Client: The target is a Tir chaperone (CesT) family protein, and the site is a group of loops flanked by strands and helices. My binder is a nanobody, with both chains numbered sequentially.

Target: MKSRIIVETYVKVFDGFVDFFEFQGEERRLDQIEGALVLSINGKSLIDQSMFDYVDDLWSYLSEGLLKVSEGQAFSCFFPDQPIEVKLTPANGRLQVSVNCHSEVSVAADKDEFVRVMSEHARKFFTRLQEIEPGAKGTCDYALGHLNKIRR

Starting nanobody: QVQLQESGGGLVQPGSSLRLSCAASGFVEYGGGRHWVRQAPGKGPEWVSIIYNGFTKTNYATSVKGRFSISRDNPSKTLYLQMNSLRPEDSAVYYCARWHASKQEPPEYGVVQYRGQGTQVTVSS

A model of the two together, with the target as the first chain:
Amino acid sequence: MKSRIIVETYVKVFDGFVDFFEFQGEERRLDQIEGALVLSINGKSLIDQSMFDYVDDLWSYLSEGLLKVSEGQAFSCFFPDQPIEVKLTPANGRLQVSVNCHSEVSVAADKDEFVRVMSEHARKFFTRLQEIEPGAKGTCDYALGHLNKIRR
Amino acid sequence: QVQLQESGGGLVQPGSSLRLSCAASGFVEYGGGRHWVRQAPGKGPEWVSIIYNGFTKTNYATSVKGRFSISRDNPSKTLYLQMNSLRPEDSAVYYCARWHASKQEPPEYGVVQYRGQGTQVTVSS
């Protein structure tokens, strides 16, 4: 059964957010991108904009995790600047996705669909990041290296 | 490097209020202060409170819940602790602390770090 996975990435600007793929960049170079990864699965919100953090670091962590999960391994990490924990636990073609921020939210999803949707988005994220922030090439190459190992 | 500087402590009577501030100065690699930790003489550090970036998400130690309120100005990354109904057992040096996770390796855990001088709160009659 196919899971409905919605993932979006935003840049935090002033008191609001701009879709990362519509963001034109800034004149000043930034070492890190403050923004939000938004994730819902089957209508349940696991990550929302109030959980904004350094979204480039978070996607780098998740890119490594997506590779591990694609190979049948469990993965967990914390957000870069907040004690928000993400856990990905595969079992029998399913994936338990858990995010613990103040309280824990957990949803089961189809593993291959989760890996496909999330890795496709992550590849687009790092490809675009490299275009607007040339100084991020090292981070982008590292993350894309993990993503490119995922079998399609 | 990140420098967190606490201020707003003092000598007060029981039942008084104080507002502590934690300012980030210098280069701020991550979001600055996020926790309050306190340490009384002869005791180990005691976690007091945390605020997440969505400022409505907070947690408190049981000993201060209902009396203390943490807040943060996310643009300036200034952290505050409003302390009401102060008691003698609240006497301590108060530190603001940050959460730190590895940039290059997915962190299986993080570290609550505090490096400021702290601000002394003394509650006595």

Consultant: Every structure and binding effect here is computed rather than measured. Each step is compared with the best design so far.

Client: In the binder, N53 hydrogen-bonds to target F52 and Q82, G54 pairs backbones with target S50, and W99 rests on target F78, D81, Q82 and P83. N53S+G54K+W99P: good idea or bad idea?

Consultant: Bad idea; predicted binding drops sharply. No reliable pose emerges. Proline probably sacrifices tryptophan's broad contact, but the three effects can't be separated.

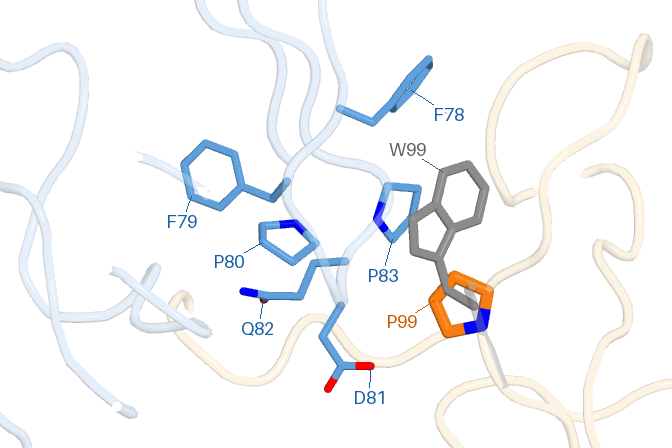
W99P is overlaid on the earlier pose beside target F78 to P83, with the old side chain gray, the new one orange and target residues blue. Dashes in these pictures mark polar contacts in a single prediction; only those that persist from model to model count as bonds in the text.

Client: I'm worried N53Y alone, at that contact with target F52 and Q82, might wreck binding. Should I be?

Consultant: Yes, binding is predicted to worsen greatly, with no dependable pose. The ring may be too bulky where asparagine reaches the target's backbone.

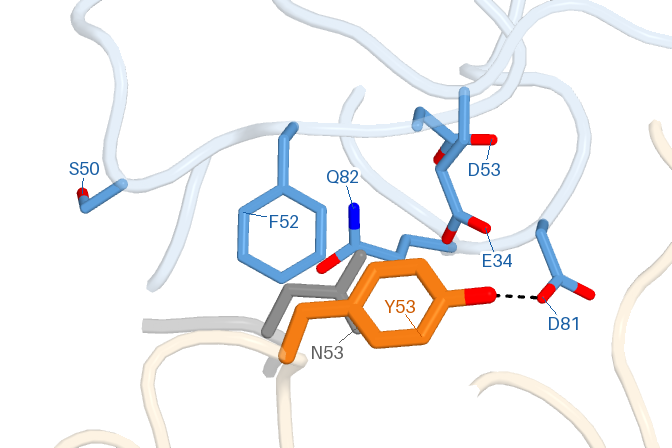
N53Y is shown with target S50, F52 and Q82.

Client: Binder Y52 lies against target P83, I84, C101 and H102, next to binder N53, while binder E108 grazes target F78. Does Y52F+N53L+E108D improve binding?

Consultant: No, it makes predicted binding worse and leaves the pose uncertain. Leucine cannot make asparagine's side-chain hydrogen bond, which may contribute.

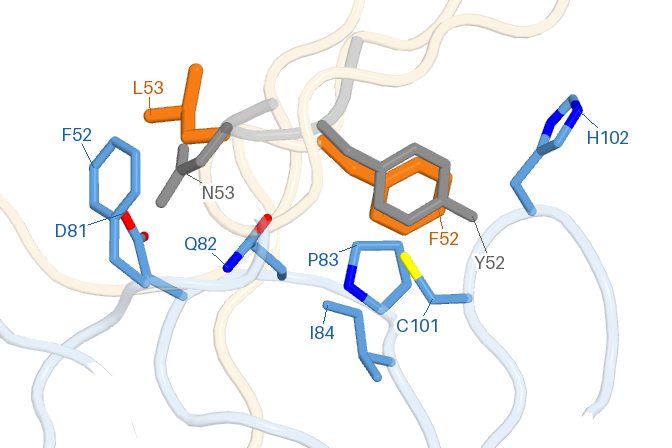
Y52F+N53L is overlaid on the earlier pose near target F52, Q82 and H102.

Client: Binder I50, in CDR2, sits against target P83. Does I50S weaken binding?

Consultant: Yes, it is predicted to. The new contacts are unclear, but small, polar serine probably cannot cover the proline ring as isoleucine does.

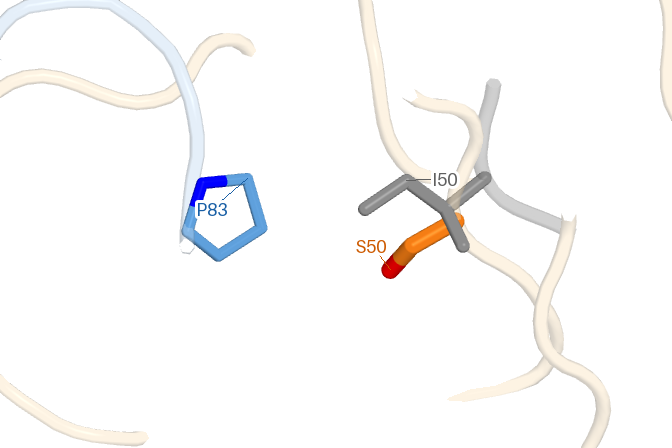
I50S is shown beside target P83.

Client: In CDR3, W99 covers the target loop around D81, A101 touches target P80, and P107 meets target Y61 and F78. Is W99A+A101G+P107Y a good idea?

Consultant: A bad one; modelled binding drops, without a trustworthy pose. Trimming two side chains and replacing a rigid proline may cost both contact surface and loop shape.

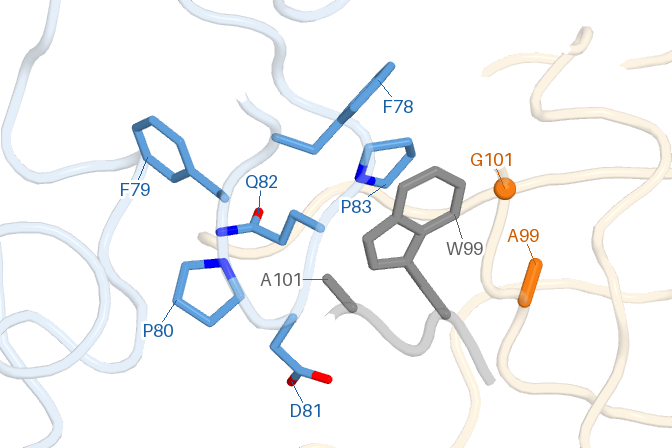
W99A+A101G is overlaid on the earlier pose beside target F78 to P83.

Client: Binder K57 touches target H102, binder K103 touches target D57, and binder E108 skims target F78. Should I worry about K57V+K103Q+E108Y?

Consultant: No, it seems to leave predicted binding alone. Valine still meets target H102, while glutamine and tyrosine only brush the target, suggesting some tolerance at these positions. The starting design stays the best so far.

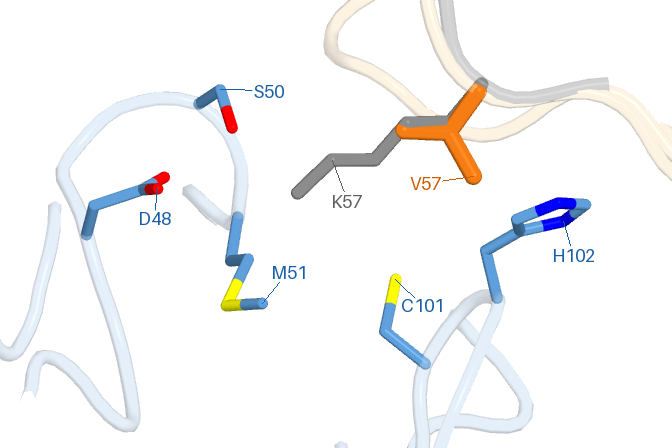
K57V is shown with target D48, S50 and H102.

Client: In CDR1, G33 has no steady contact, while R34 forms a salt bridge with target D81 and hydrogen-bonds to its backbone. Does G33A+R34M+W99S, which also replaces the tryptophan on that loop, improve binding?

Consultant: No, predicted binding is far worse, and no pose is convincing. Removing two partners of target D81 together is a plausible cause.

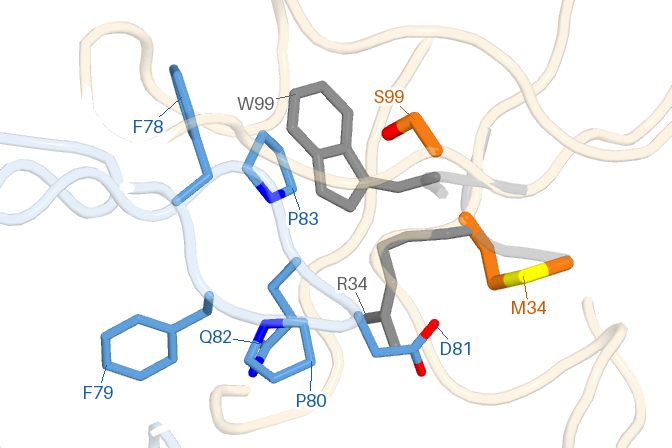
R34M+W99S is overlaid on the earlier pose beside target F78 to P83.

Client: Does R34M alone, replacing that arginine at target D81, weaken binding?

Consultant: Yes, severely in the prediction, again without a reliable pose. Methionine is long but uncharged, so arginine's charge and hydrogen bonding probably matter even with binder W99 present.

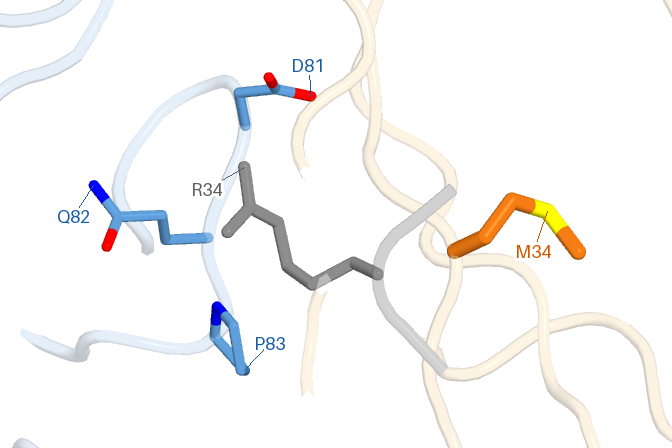
R34M is shown with target D81, Q82 and P83.

Client: Binder A101 rests on target P80, while binder N59 and E105 just reach target H102 and Y61, respectively. N59L+A101K+E105L: good or bad for binding?

Consultant: Bad; binding is expected to drop. Lysine might crowd target P80, but the pose is too uncertain for contacts to explain the loss.

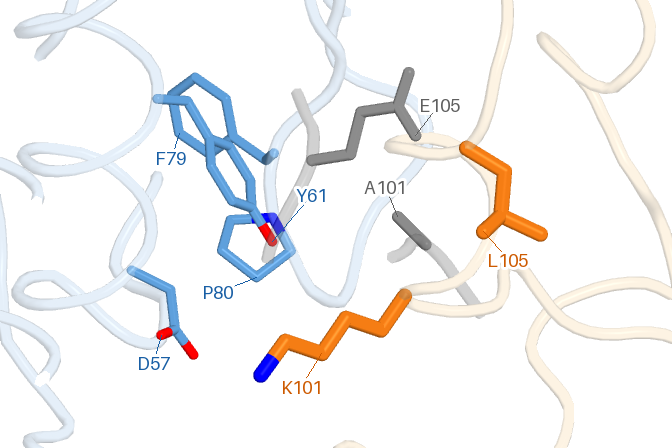
A101K+E105L is shown with target Y61 and P80.

Client: Binder Y30 leans on target Y54, and binder N59 and E108 lightly touch target H102 and F78. I'm worried Y30L+N59D+E108K might wreck binding. Should I be?

Consultant: No, it should greatly enhance predicted binding, and all three carry forward. Binder L30 nestles among target E34, F52, D53, Y54 and D81. Binder D59 hydrogen-bonds to target H102, and binder K108 to the backbone of target S76. Binder Y52 gains a hydrogen bond to the target's backbone, while binder W99 loses its own. Better leucine fit and the new polar contacts may all help, though none is isolated.

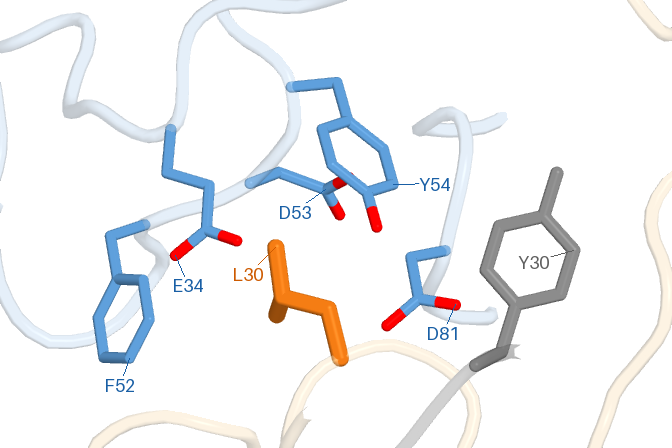
Y30L is shown near target E34, F52 and Y54, with the old binder overlaid on the new pose.

Client: Binder N53 lies against target F52 and Q82, hydrogen-bonding to both. Does N53S alone improve binding?

Consultant: Yes, predicted binding improves, making this the best design so far. Serine keeps the bond to the backbone of target F52 and adds one to target Q82. Binder H35 now meets target P83, and binder A101 pairs backbones with target P80. The smaller side chain may allow closer seating, which suggests serine was not the trouble in the first step.

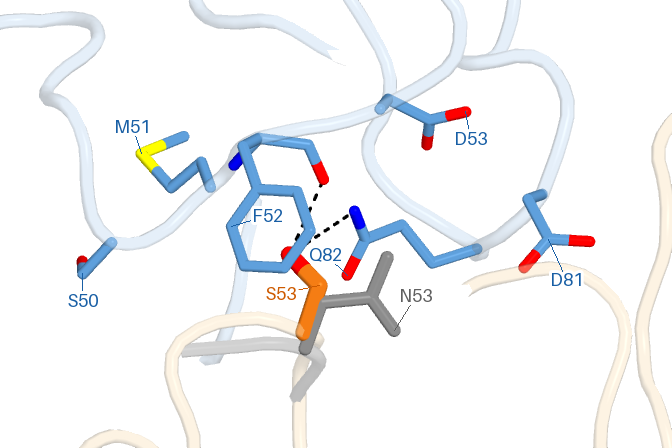
N53S is shown with target F52, D81 and Q82.

Client: Binder W99 and A101 cover the target loop around P80, and binder P106 touches target Y61, E64 and F75. Does W99A+A101R+P106G weaken binding?

Consultant: Yes, in the prediction it does. The pose shifts. Arginine keeps contact with target P80, but alanine offers only a backbone hydrogen bond to target D81, and glycine hardly reaches the target. Losing the tryptophan and proline rings probably loosens CDR3's fit.

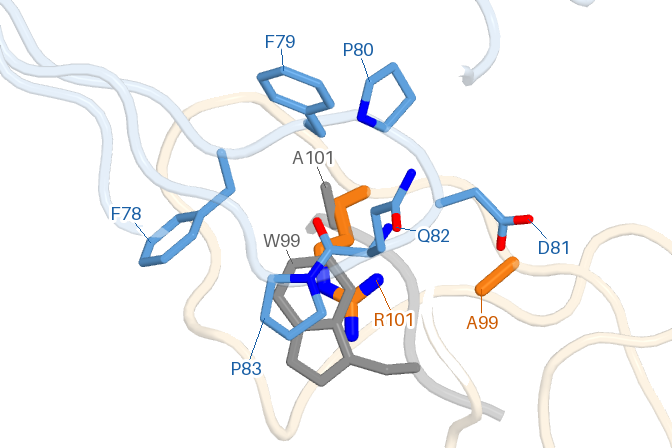
W99A+A101R is shown with target F78 to P83.

Client: Binder H100 only grazes target P80 and D81. H100Y: good idea or bad idea?

Consultant: Bad idea; computed binding drops steeply. Tyrosine finds no steady contact, the pose shifts, and binder W99 loses target F78 and D81. Histidine's own contacts don't explain this; it may support CDR3's shape.

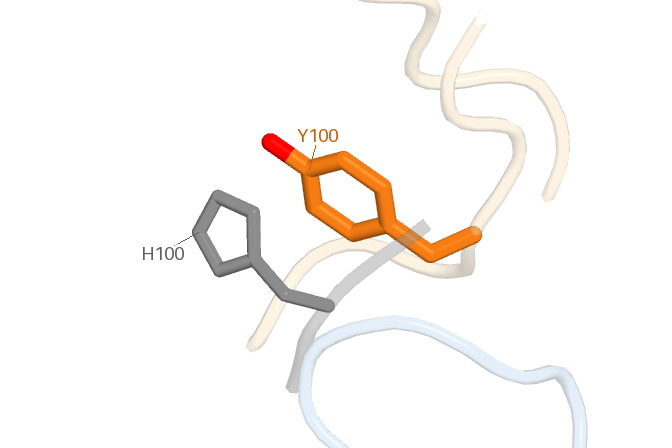
H100Y is shown with the old binder overlaid on the new pose.

Client: Binder S53 hydrogen-bonds to target Q82 and the backbone of target F52. Should S53D worry me?

Consultant: Yes, binding is predicted to worsen greatly. Aspartate still touches both residues but loses serine's side-chain hydrogen bonds, and binder G54 loses its pairing with target S50. Aspartate cannot ordinarily donate a side-chain hydrogen bond, and its charge is probably costly to bury.

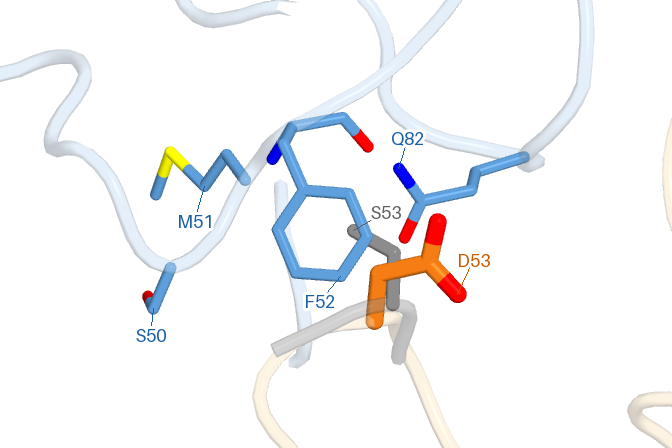
S53D is shown with target S50, F52 and Q82.

Client: Binder E29 skims target E34, and binder L30 touches target E34, F52, D53 and Y54. Binder Y52 hydrogen-bonds to the backbone of target C101. Does E29R+L30F+Y52F improve binding?

Consultant: No, it makes modelled binding much worse. Arginine makes only glancing contacts, binder F30 loses target D53 and Y54, and binder F52 stays in contact but lacks the hydrogen bond. Poorer fit and the missing hydroxyl could both contribute.

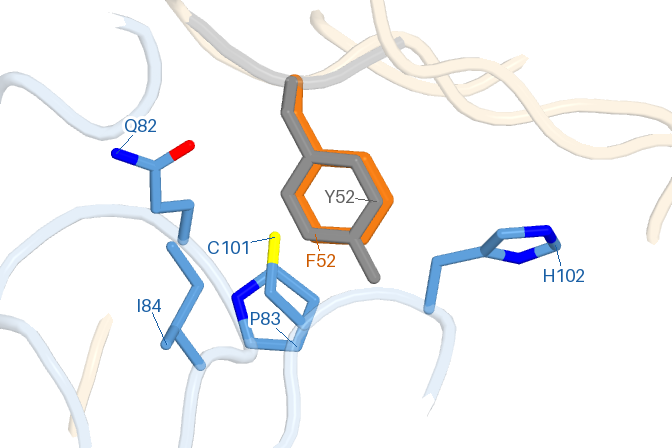
Y52F is shown with target I84, C101 and H102.

Client: Binder S53 bonds to target F52 and Q82, binder W99 covers the target loop around D81, and binder E105 now rests on target Y61. Does S53N+W99A+E105G weaken binding?

Consultant: Yes, by a large predicted margin. The pose shifts, asparagine lacks serine's extra bond to target Q82, alanine loses the broad ring contact, and glycine has no steady partner. These losses probably add up.

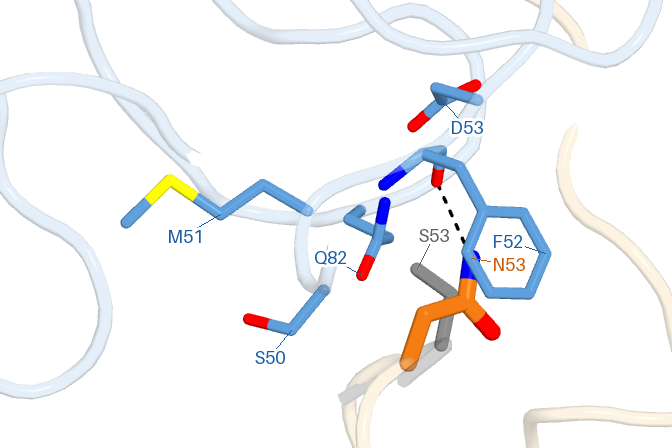
S53N is shown with target S50, F52 and Q82.

Client: Binder K57 now forms a salt bridge with target D48 and a hydrogen bond to target S50. Binder W99 lies on target F78 and its adjoining loop, and binder P106 on target Y61, E64 and F75. K57T+W99L+P106L: good or bad?

Consultant: Bad; predicted binding falls sharply, with no credible pose. Leucines may not reproduce the rings' shapes, and threonine cannot keep the salt bridge, but their separate effects are unknown.

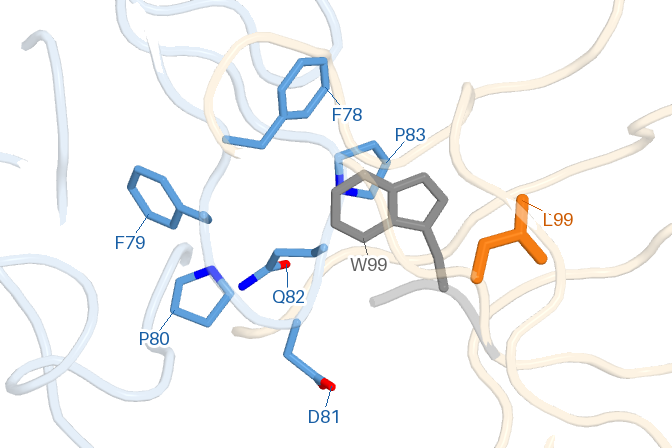
W99L is overlaid on the earlier pose beside target F78 to P83.

Client: Which design ranks highest overall?

Consultant: The one carrying Y30L+N53S+N59D+E108K. It is predicted to bind far better than the start, with a confidently modelled interface.

Its sequence: QVQLQESGGGLVQPGSSLRLSCAASGFVELGGGRHWVRQAPGKGPEWVSIIYSGFTKTDYATSVKGRFSISRDNPSKTLYLQMNSLRPEDSAVYYCARWHASKQEPPKYGVVQYRGQGTQVTVSS

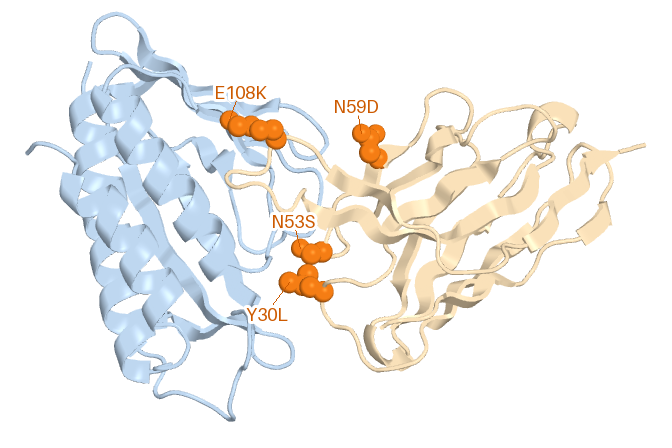
The final complex shows the target in pale blue and the binder in pale orange, with side chains that differ from the start as orange spheres.

Client: So what does this target want from a binder?

Consultant: The predictions favor a close grip on target F78 to P83: positively charged binder R34 against target D81, hydrophobic binder I50 on target P83, and the broad ring of binder W99 across the loop. Every variant lacking that tryptophan fares worse, though each also carries other substitutions.

At binder position 53, they favor a small hydrogen-bond donor, with serine ahead of asparagine. Around this core, they favor binder L30 near target Y54, binder D59 at target H102 and binder K108 at target S76, supported only as a group. The hydroxyl of binder Y52 and the rigid binder prolines P106 and P107 look worth keeping, on less direct evidence.

The predictions argue against bulk or negative charge at binder position 53, removing the charge at 34, and tyrosine at 100, where even a residue with little direct contact appears to matter.